User: How does a nanobody grip a largely helical surface where charged and oily side chains lie close together? The target is a helix-turn-helix protein from Cohnella.

Target: MDGKGNPLGGGCIPAVLEHLHRAYRRPVDIGELAGLVHHSPNYLRSLFKQHTGRTVLEYVHGLRIEEAKRLLREGKHTVTEIGRIVGFRDLHYFSKKFKRSVGLSPKRFGECRPSYYRLNQ

Starting nanobody: DVQLQASGGGSVQAGGSLRLSCVASQNISRFKLLGWYRQVPGSQRERVALIAIAFINYAGSVEGRFTISRDNAKNSIYLQMNNLKPEDSAVYYCRAINGGDYWGQGTQVTVSS

The predicted pose of the binder on its target:
């Protein structure tokens, strides 16, 4: 262990999570993250999966999708704008990921009333 | 903007307990990462506890003694602190993260021997 009492490994995951939750709207680079916490990319990948149950990319996409749901419910932006705001560069990819995660396309989700799956609101 | 109001600090003897609360001005369900941090004068803020959807993490020095929790219905996060030690004395801050950082004003915890 180093002189600061930090074990190698698991101690860095909180810092990675803090960064991802702050910056998920921007492109994510595993090399940059690994450098931030002074680990190799391969070690960080396996440690992150071990502690969160997800790959870094899966985690980031989840954050983007949750924020997209919020923005769609607000009704102030188009589907195209929301995809871009939350960090997707490819709108077809955004729609595909959103539908896989939520069960509805972004357009259909945005048309639903606050009761989510209740019609005629 | 989100406003966070921390409370529950105070003075307690070593071995005692305190429960910190942090109330948000907006629905905290939008924040997928919440935490408690602490700072003594002259030092950097240090992470004490984090809570995310499927992940909770504690600093090694507080593991087993502190518990972080959230109550979305009350718009609150909590830090239960048991078996307090003098080295736990600090200002405690709550934090919420979603595309940005939001910090509470802090609440003082003082643990006497």
């Amino acid at each position: 262990m180093d002189g600061k009492g930090n074990p190698l490994g698991g101690g860095c995951i909180p810092a990675v999570l803090e960064h991802l939750h702050r910056a998920y709207r921007r492109p994510v680079d595993i090399g940059e993250l690994a450098g931030l916490v002074h680990h190799s990319p391969n070690y960080l990948r396996s440690l992150f999966k071990q502690h969160t149950g997800r790959t870094v990319l899966e985690y980031v996409h989840g954050l983007r999708i949750e924020e997209a749901k919020r923005l769609l419910r607000e009704g102030k932006h188009t589907v195209t704008e929301i995809g871009r705001i939350v960090g997707f560069r490819d709108l077809h990819y955004f729609s595909k990921k959103f539908k896989r995660s939520v069960g509805l396309s972004p357009k259909r989700f945005g048309e639903c009333r606050p009761s989510y799956y209740r019609l005629n609101q | 903007d989100v406003q966070l109001q921390a409370s529950g600090g105070g003075s307690v003897q070593a071995g005692g307990s305190l429960r910190l609360s942090c109330v948000a001005s907006q629905n905290i369900s939008r924040f997928k990462l919440l935490g408690w941090y602490r700072q003594v004068p002259g030092s950097q803020r240090e992470r004490v506890a984090l809570i995310a959807i499927a992940f909770i993490n504690y600093a090694g020095s507080v593991e087993g003694r502190f518990t972080i929790s959230r109550d979305n219905a009350k718009n609150s996060i909590y830090l239960q602190m048991n078996n307090l030690k003098p080295e736990d004395s600090a200002v405690y801050y709550c934090r919420a993260i979603n595309g940005g950082d939001y910090w509470g004003q802090g609440t003082q915890v003082t643990v006497s021997s």

Model: It has to cover the oily patches while finding partners for the polar groups it buries. Structures and changes in binding here are all computed, not measured. Numbering runs sequentially along each chain, including the nanobody. Each swap is made in the binder and compared with the parent, the best design so far.

User: Binder Leu50, in CDR2, rests on target Pro14. How does L50R rank against the parent?

Model: Below it in predicted binding. The binder docks differently, with Arg50 lying against target His51 and Thr52 and hydrogen-bonding to the backbone of Gln50 and His51. A proline ring probably suits an oily neighbor better than a charged one.

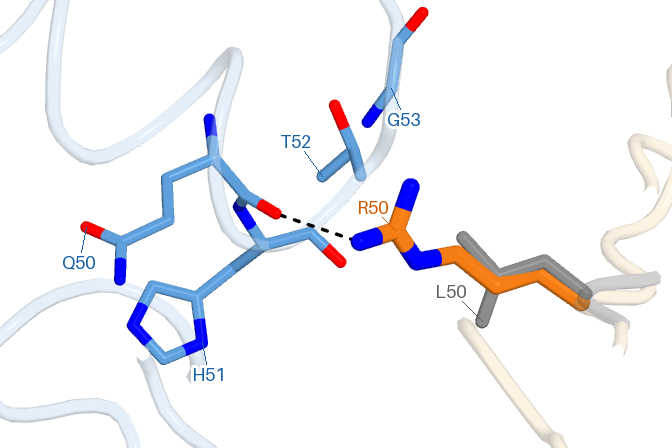
L50R by target Gln50, His51 and Thr52, the old binder overlaid on the new pose, with the old side chain gray, the new orange and target residues blue. Dashes in these pictures mark polar contacts in a single prediction; the discussion ignores those that don't recur across predictions.

User: Binder Arg30, in CDR1, touches the like-charged target Arg70. What does R30D do to the complex?

Model: Nothing notable to its predicted strength, so Arg30 stays. Asp30 still touches Arg70 but forms no salt bridge, suggesting that charge matters little here.

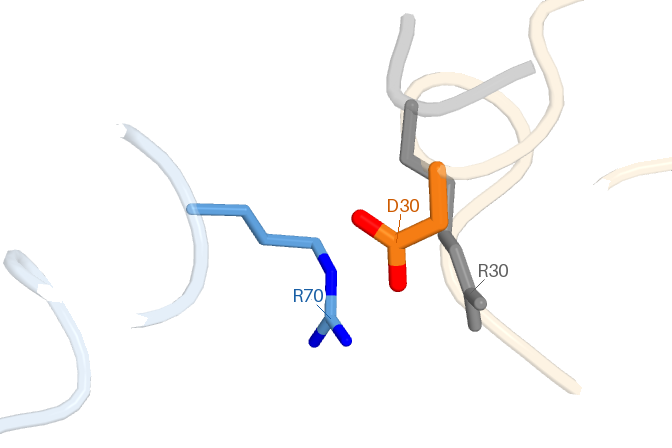
R30D beside target Arg70.

User: Binder Leu33, in CDR1, sits against target Leu17, Glu18 and His21. Does L33Q enhance predicted binding?

Model: No, predicted binding is greatly diminished. Gln33 hydrogen-bonds to His21 but leaves Leu17 and Glu18. One polar bond apparently cannot replace leucine's nonpolar fit.

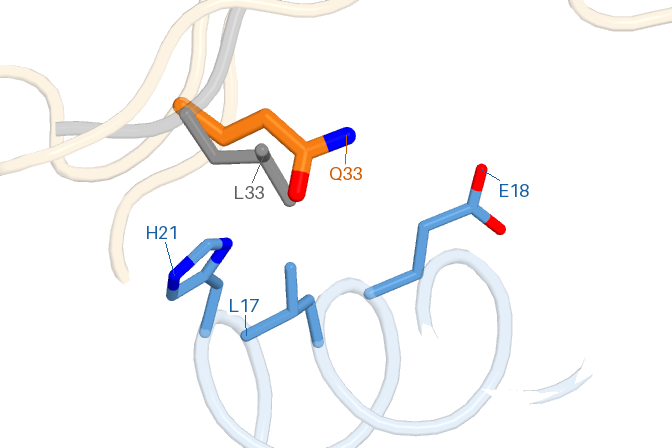
L33Q with target Leu17, Glu18 and His21.

User: Back to binder Leu50, on target Pro14. Would L50K be expected to bind less well than the parent?

Model: Yes, far weaker binding is expected, and no reliable pose emerges. As with arginine, a long, positive side chain seems a poor substitute on the proline.

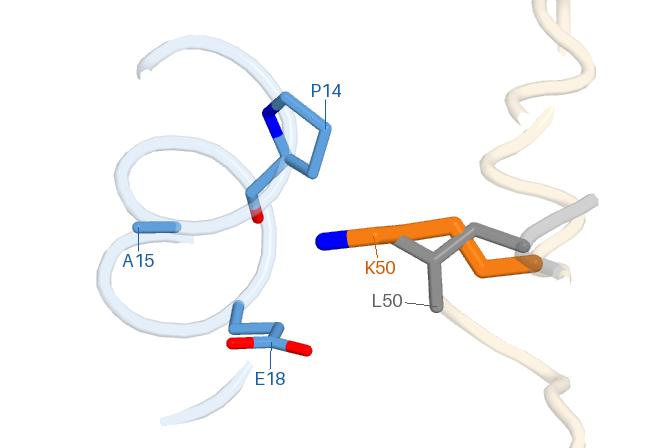
L50K overlaid on the parent's pose, near target Pro14, Ala15 and Glu18.

User: Binder Gly99, in CDR3, makes a backbone-to-backbone hydrogen bond with target His21. Where does G99F rank?

Model: Below the parent in the predictions. The bond survives and the ring reaches target Tyr24 and Arg25, but the pose shifts and binder Arg47 loses its salt bridge to target Glu18. The added bulk probably displaces the binder.

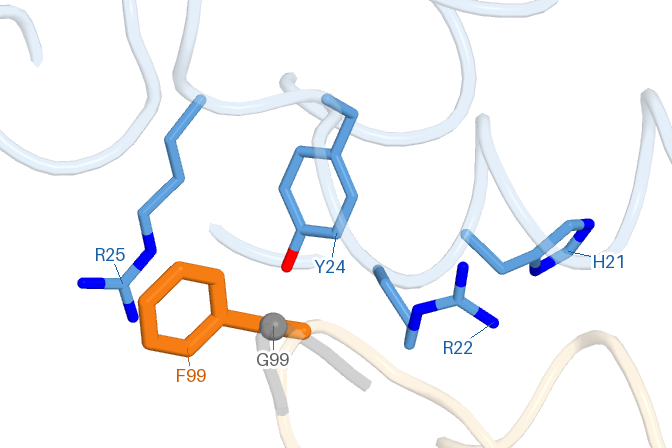
G99F with target His21, Tyr24 and Arg25.

User: Binder Lys32, in CDR1, lies against target Leu63 and Glu66. How does K32S affect the complex?

Model: It is predicted to strengthen it, and this design becomes the parent. Ser32 hydrogen-bonds to target His21 through both side chain and backbone, which may serve better than lysine's packing alone. Elsewhere, binder Ile53 gains target Glu66 and binder Phe55 gains target Tyr59, while binder Leu33 leaves target Leu17.

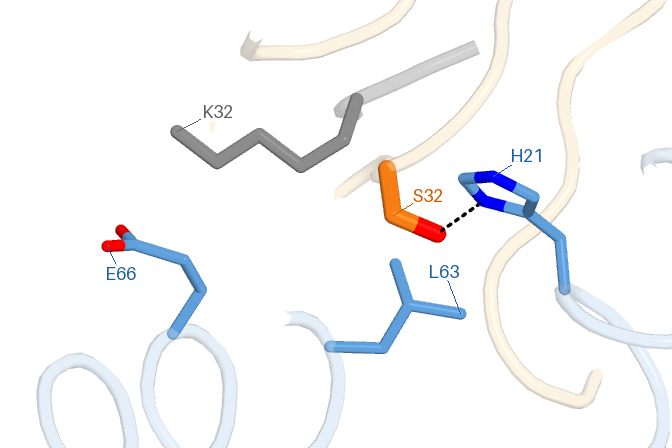
K32S with target His21, Leu63 and Glu66.

User: Binder Leu33 now touches target Glu18 and His21. Is modelled binding improved by L33I?

Model: No, it is predicted to fall sharply. Ile33 touches both and also target Leu17, though binder Ile53 and Phe55 lose their new contacts. Oiliness alone seems insufficient; branching next to the backbone may spoil the fit.

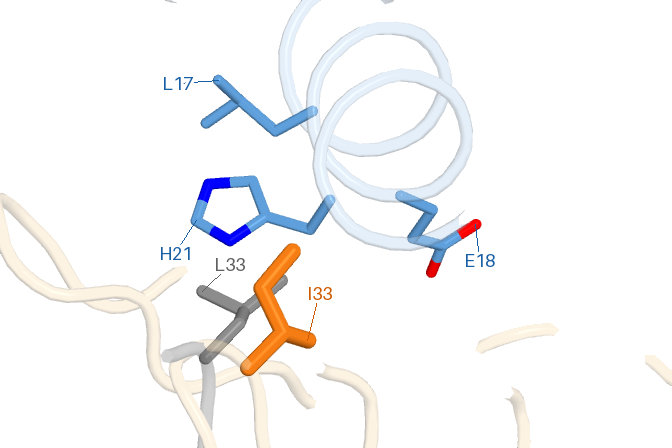
L33I with target Leu17, Glu18 and His21.

User: And L33S, replacing that same leucine on target Glu18 and His21: is weaker binding predicted?

Model: Yes, much weaker binding is predicted, with no dependable pose. Serine is probably too small and polar. Together, the swaps here point to a need for leucine's particular shape.

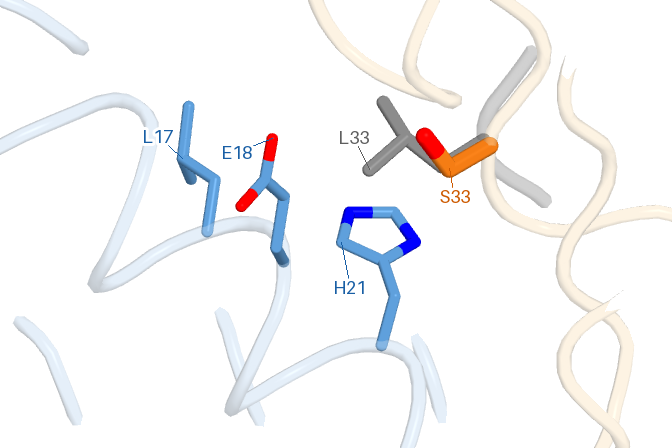
L33S overlaid on the parent's pose, near target Leu17, Glu18 and His21.

User: Binder Asn98, in CDR3, hydrogen-bonds to target Tyr24 and Glu67. How does N98R compare with the parent?

Model: Its predicted binding ranks lower. Arg98 loses both bonds and only grazes target His21, and the pose shifts. Despite its charge, arginine seems unable to pair with Glu67 as the compact amide does.

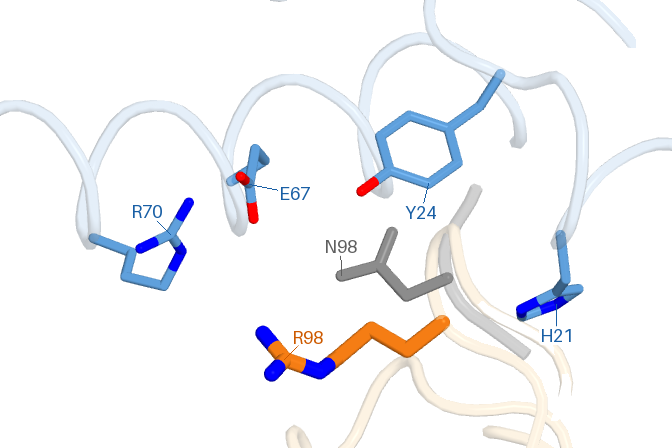
N98R with target His21, Tyr24 and Glu67.

User: What does G99W do to the complex, given binder Gly99's backbone bond to target His21?

Model: It weakens it greatly in the model. The bond persists and Trp99 spreads over target Arg22, Ala23, Arg25 and Arg26, but the pose shifts and binder Asp101 loses its salt bridge to Arg22. As with phenylalanine, extra contact seems to cost proper seating.

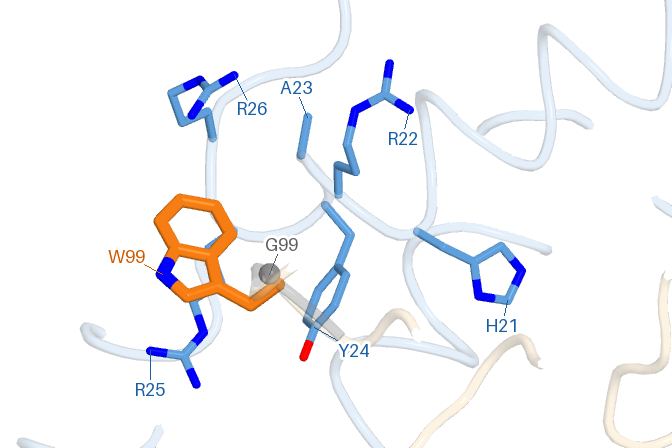
G99W with target His21, Arg22, Ala23, Arg25 and Arg26.

User: Binder Asn57, in CDR2, only brushes target Pro14. Does N57V enhance computed binding?

Model: Yes, predicted binding is enhanced, and this design is the new parent. Val57 settles against target Leu8, plausibly trading an underused polar group for a hydrophobic contact.

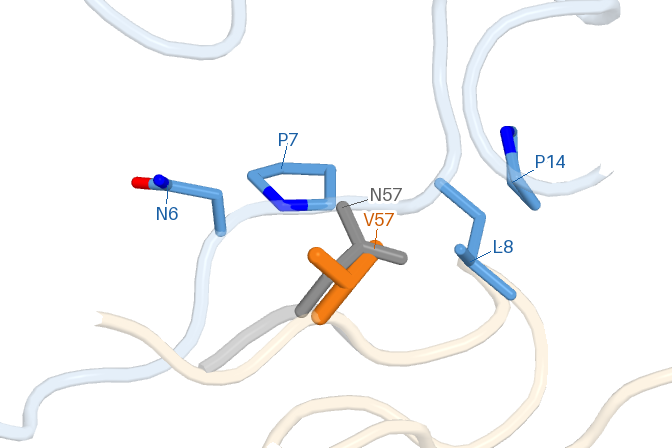
N57V with target Leu8 and Pro14.

User: Binder Ile97, in CDR3, lies across target Glu18, His21 and Arg22. Would I97L be expected to bind less well?

Model: Yes, weaker binding is expected. Leu97 touches the same residues, so the contacts do not explain the drop.

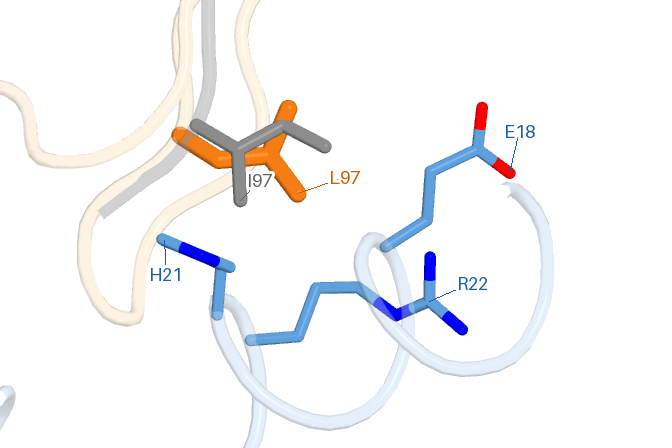
I97L with target Glu18, His21 and Arg22.

User: Returning to binder Asn98 and its bonds to target Tyr24 and Glu67, where does N98T rank?

Model: Far below the parent in predicted binding. Thr98 makes no lasting target contact, the pose shifts, and binder Ser32 loses its side-chain bond to target His21, as with N98R. Asparagine's reach and bonding geometry probably anchor this loop.

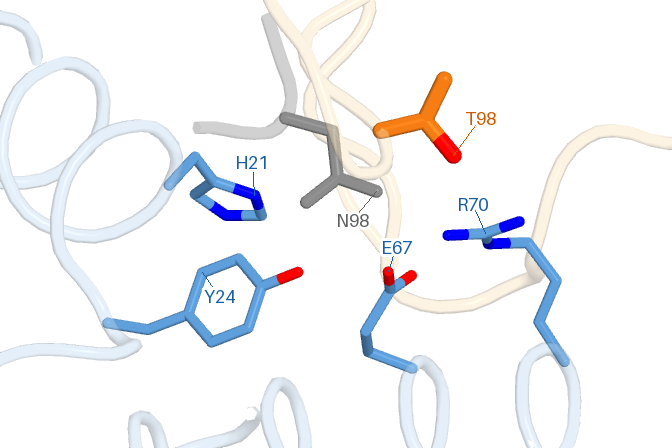
N98T with target His21, Tyr24 and Glu67.

User: Binder Tyr58, in CDR2, hydrogen-bonds backbone to backbone with target Leu8. What does Y58W do to the predicted strength of the complex?

Model: Little, by prediction, so the parent stands. The pose shifts, Trp58 meets target Pro14 instead, and binder Phe55 leaves target Leu17. The gains and losses may cancel.

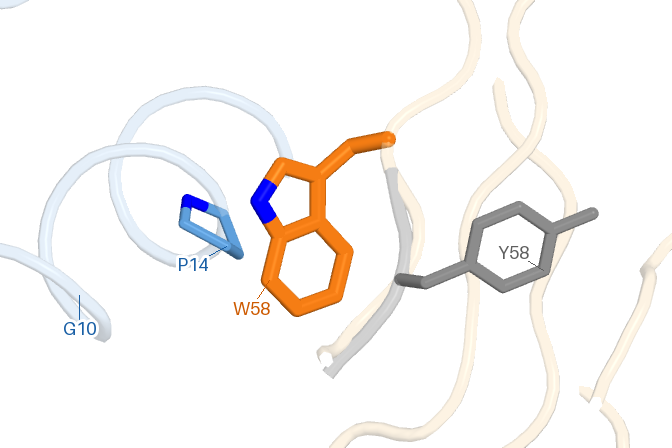
Y58W by target Gly10 and Pro14, the old binder overlaid on the new pose.

User: Is Y58N, replacing that same tyrosine beside target Leu8, expected to improve binding?

Model: No, predicted binding is essentially unaltered, and Tyr58 stays. Asn58 holds no consistent target contact, suggesting that this position contributes little.

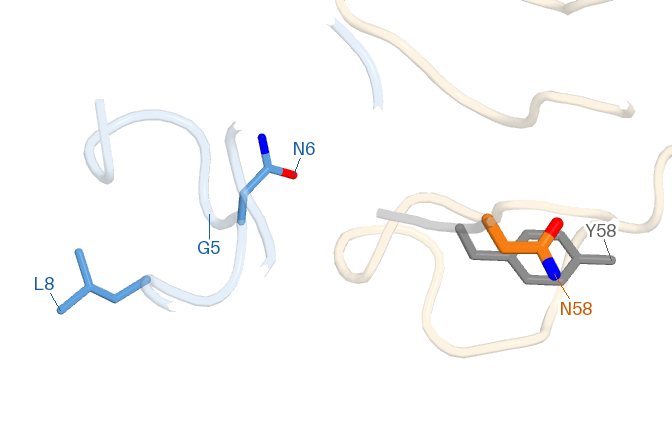
Y58N near target Gly5, Asn6 and Leu8.

User: Binder Ser32 hydrogen-bonds to target His21. Would weaker binding be expected from S32Y?

Model: No, better binding is predicted, and the swap is kept. Tyr32 lies against target Leu63, Glu66 and Glu67, hydrogen-bonding to Glu67 and the backbone of Glu66, while binder Leu33 regains target Leu17. Tyrosine likely combines packing, as lysine offered, with hydrogen bonding, as serine did.

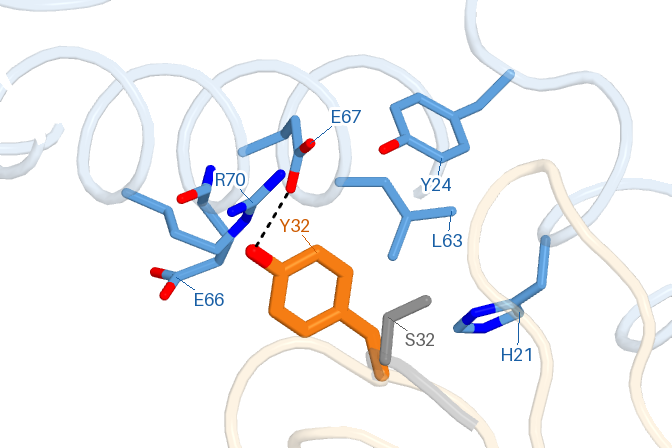
S32Y with target His21, Leu63, Glu66 and Glu67.

User: Which design is best overall?

Model: The one carrying K32Y and N57V. It is predicted to bind far better than the start, with a confidently modelled interface.

Final nanobody: DVQLQASGGGSVQAGGSLRLSCVASQNISRFYLLGWYRQVPGSQRERVALIAIAFIVYAGSVEGRFTISRDNAKNSIYLQMNNLKPEDSAVYYCRAINGGDYWGQGTQVTVSS

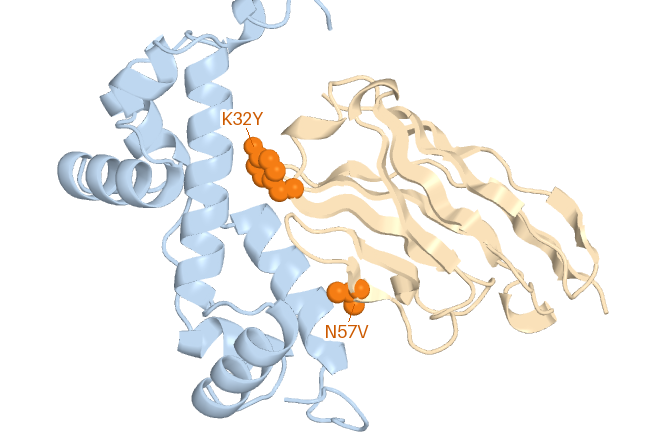
The final complex, target pale blue and binder pale orange, with side chains that differ from the start as orange spheres.

User: What does this target want from a binder?

Model: The predictions favor close nonpolar fits, with binder Leu33 and Ile97 on the helix bearing target Glu18 and His21, and binder Leu50 on target Pro14. Binder Val57 is also favored, though its contact with target Leu8 is not evident in the final model. Around target Glu67, they favor binder Tyr32, which both packs and hydrogen-bonds, and binder Asn98, which also reaches target Tyr24.

Binder Tyr37, Arg47 and Arg95 engage target Glu18, and binder Asp101 pairs with target Arg22, though these positions are untested. Binder positions 30 and 58 appear tolerant. The predictions argue against positive charge at binder position 50, bulky rings in place of Gly99, and replacing Leu33, Ile97 or Asn98, even with side chains of similar size.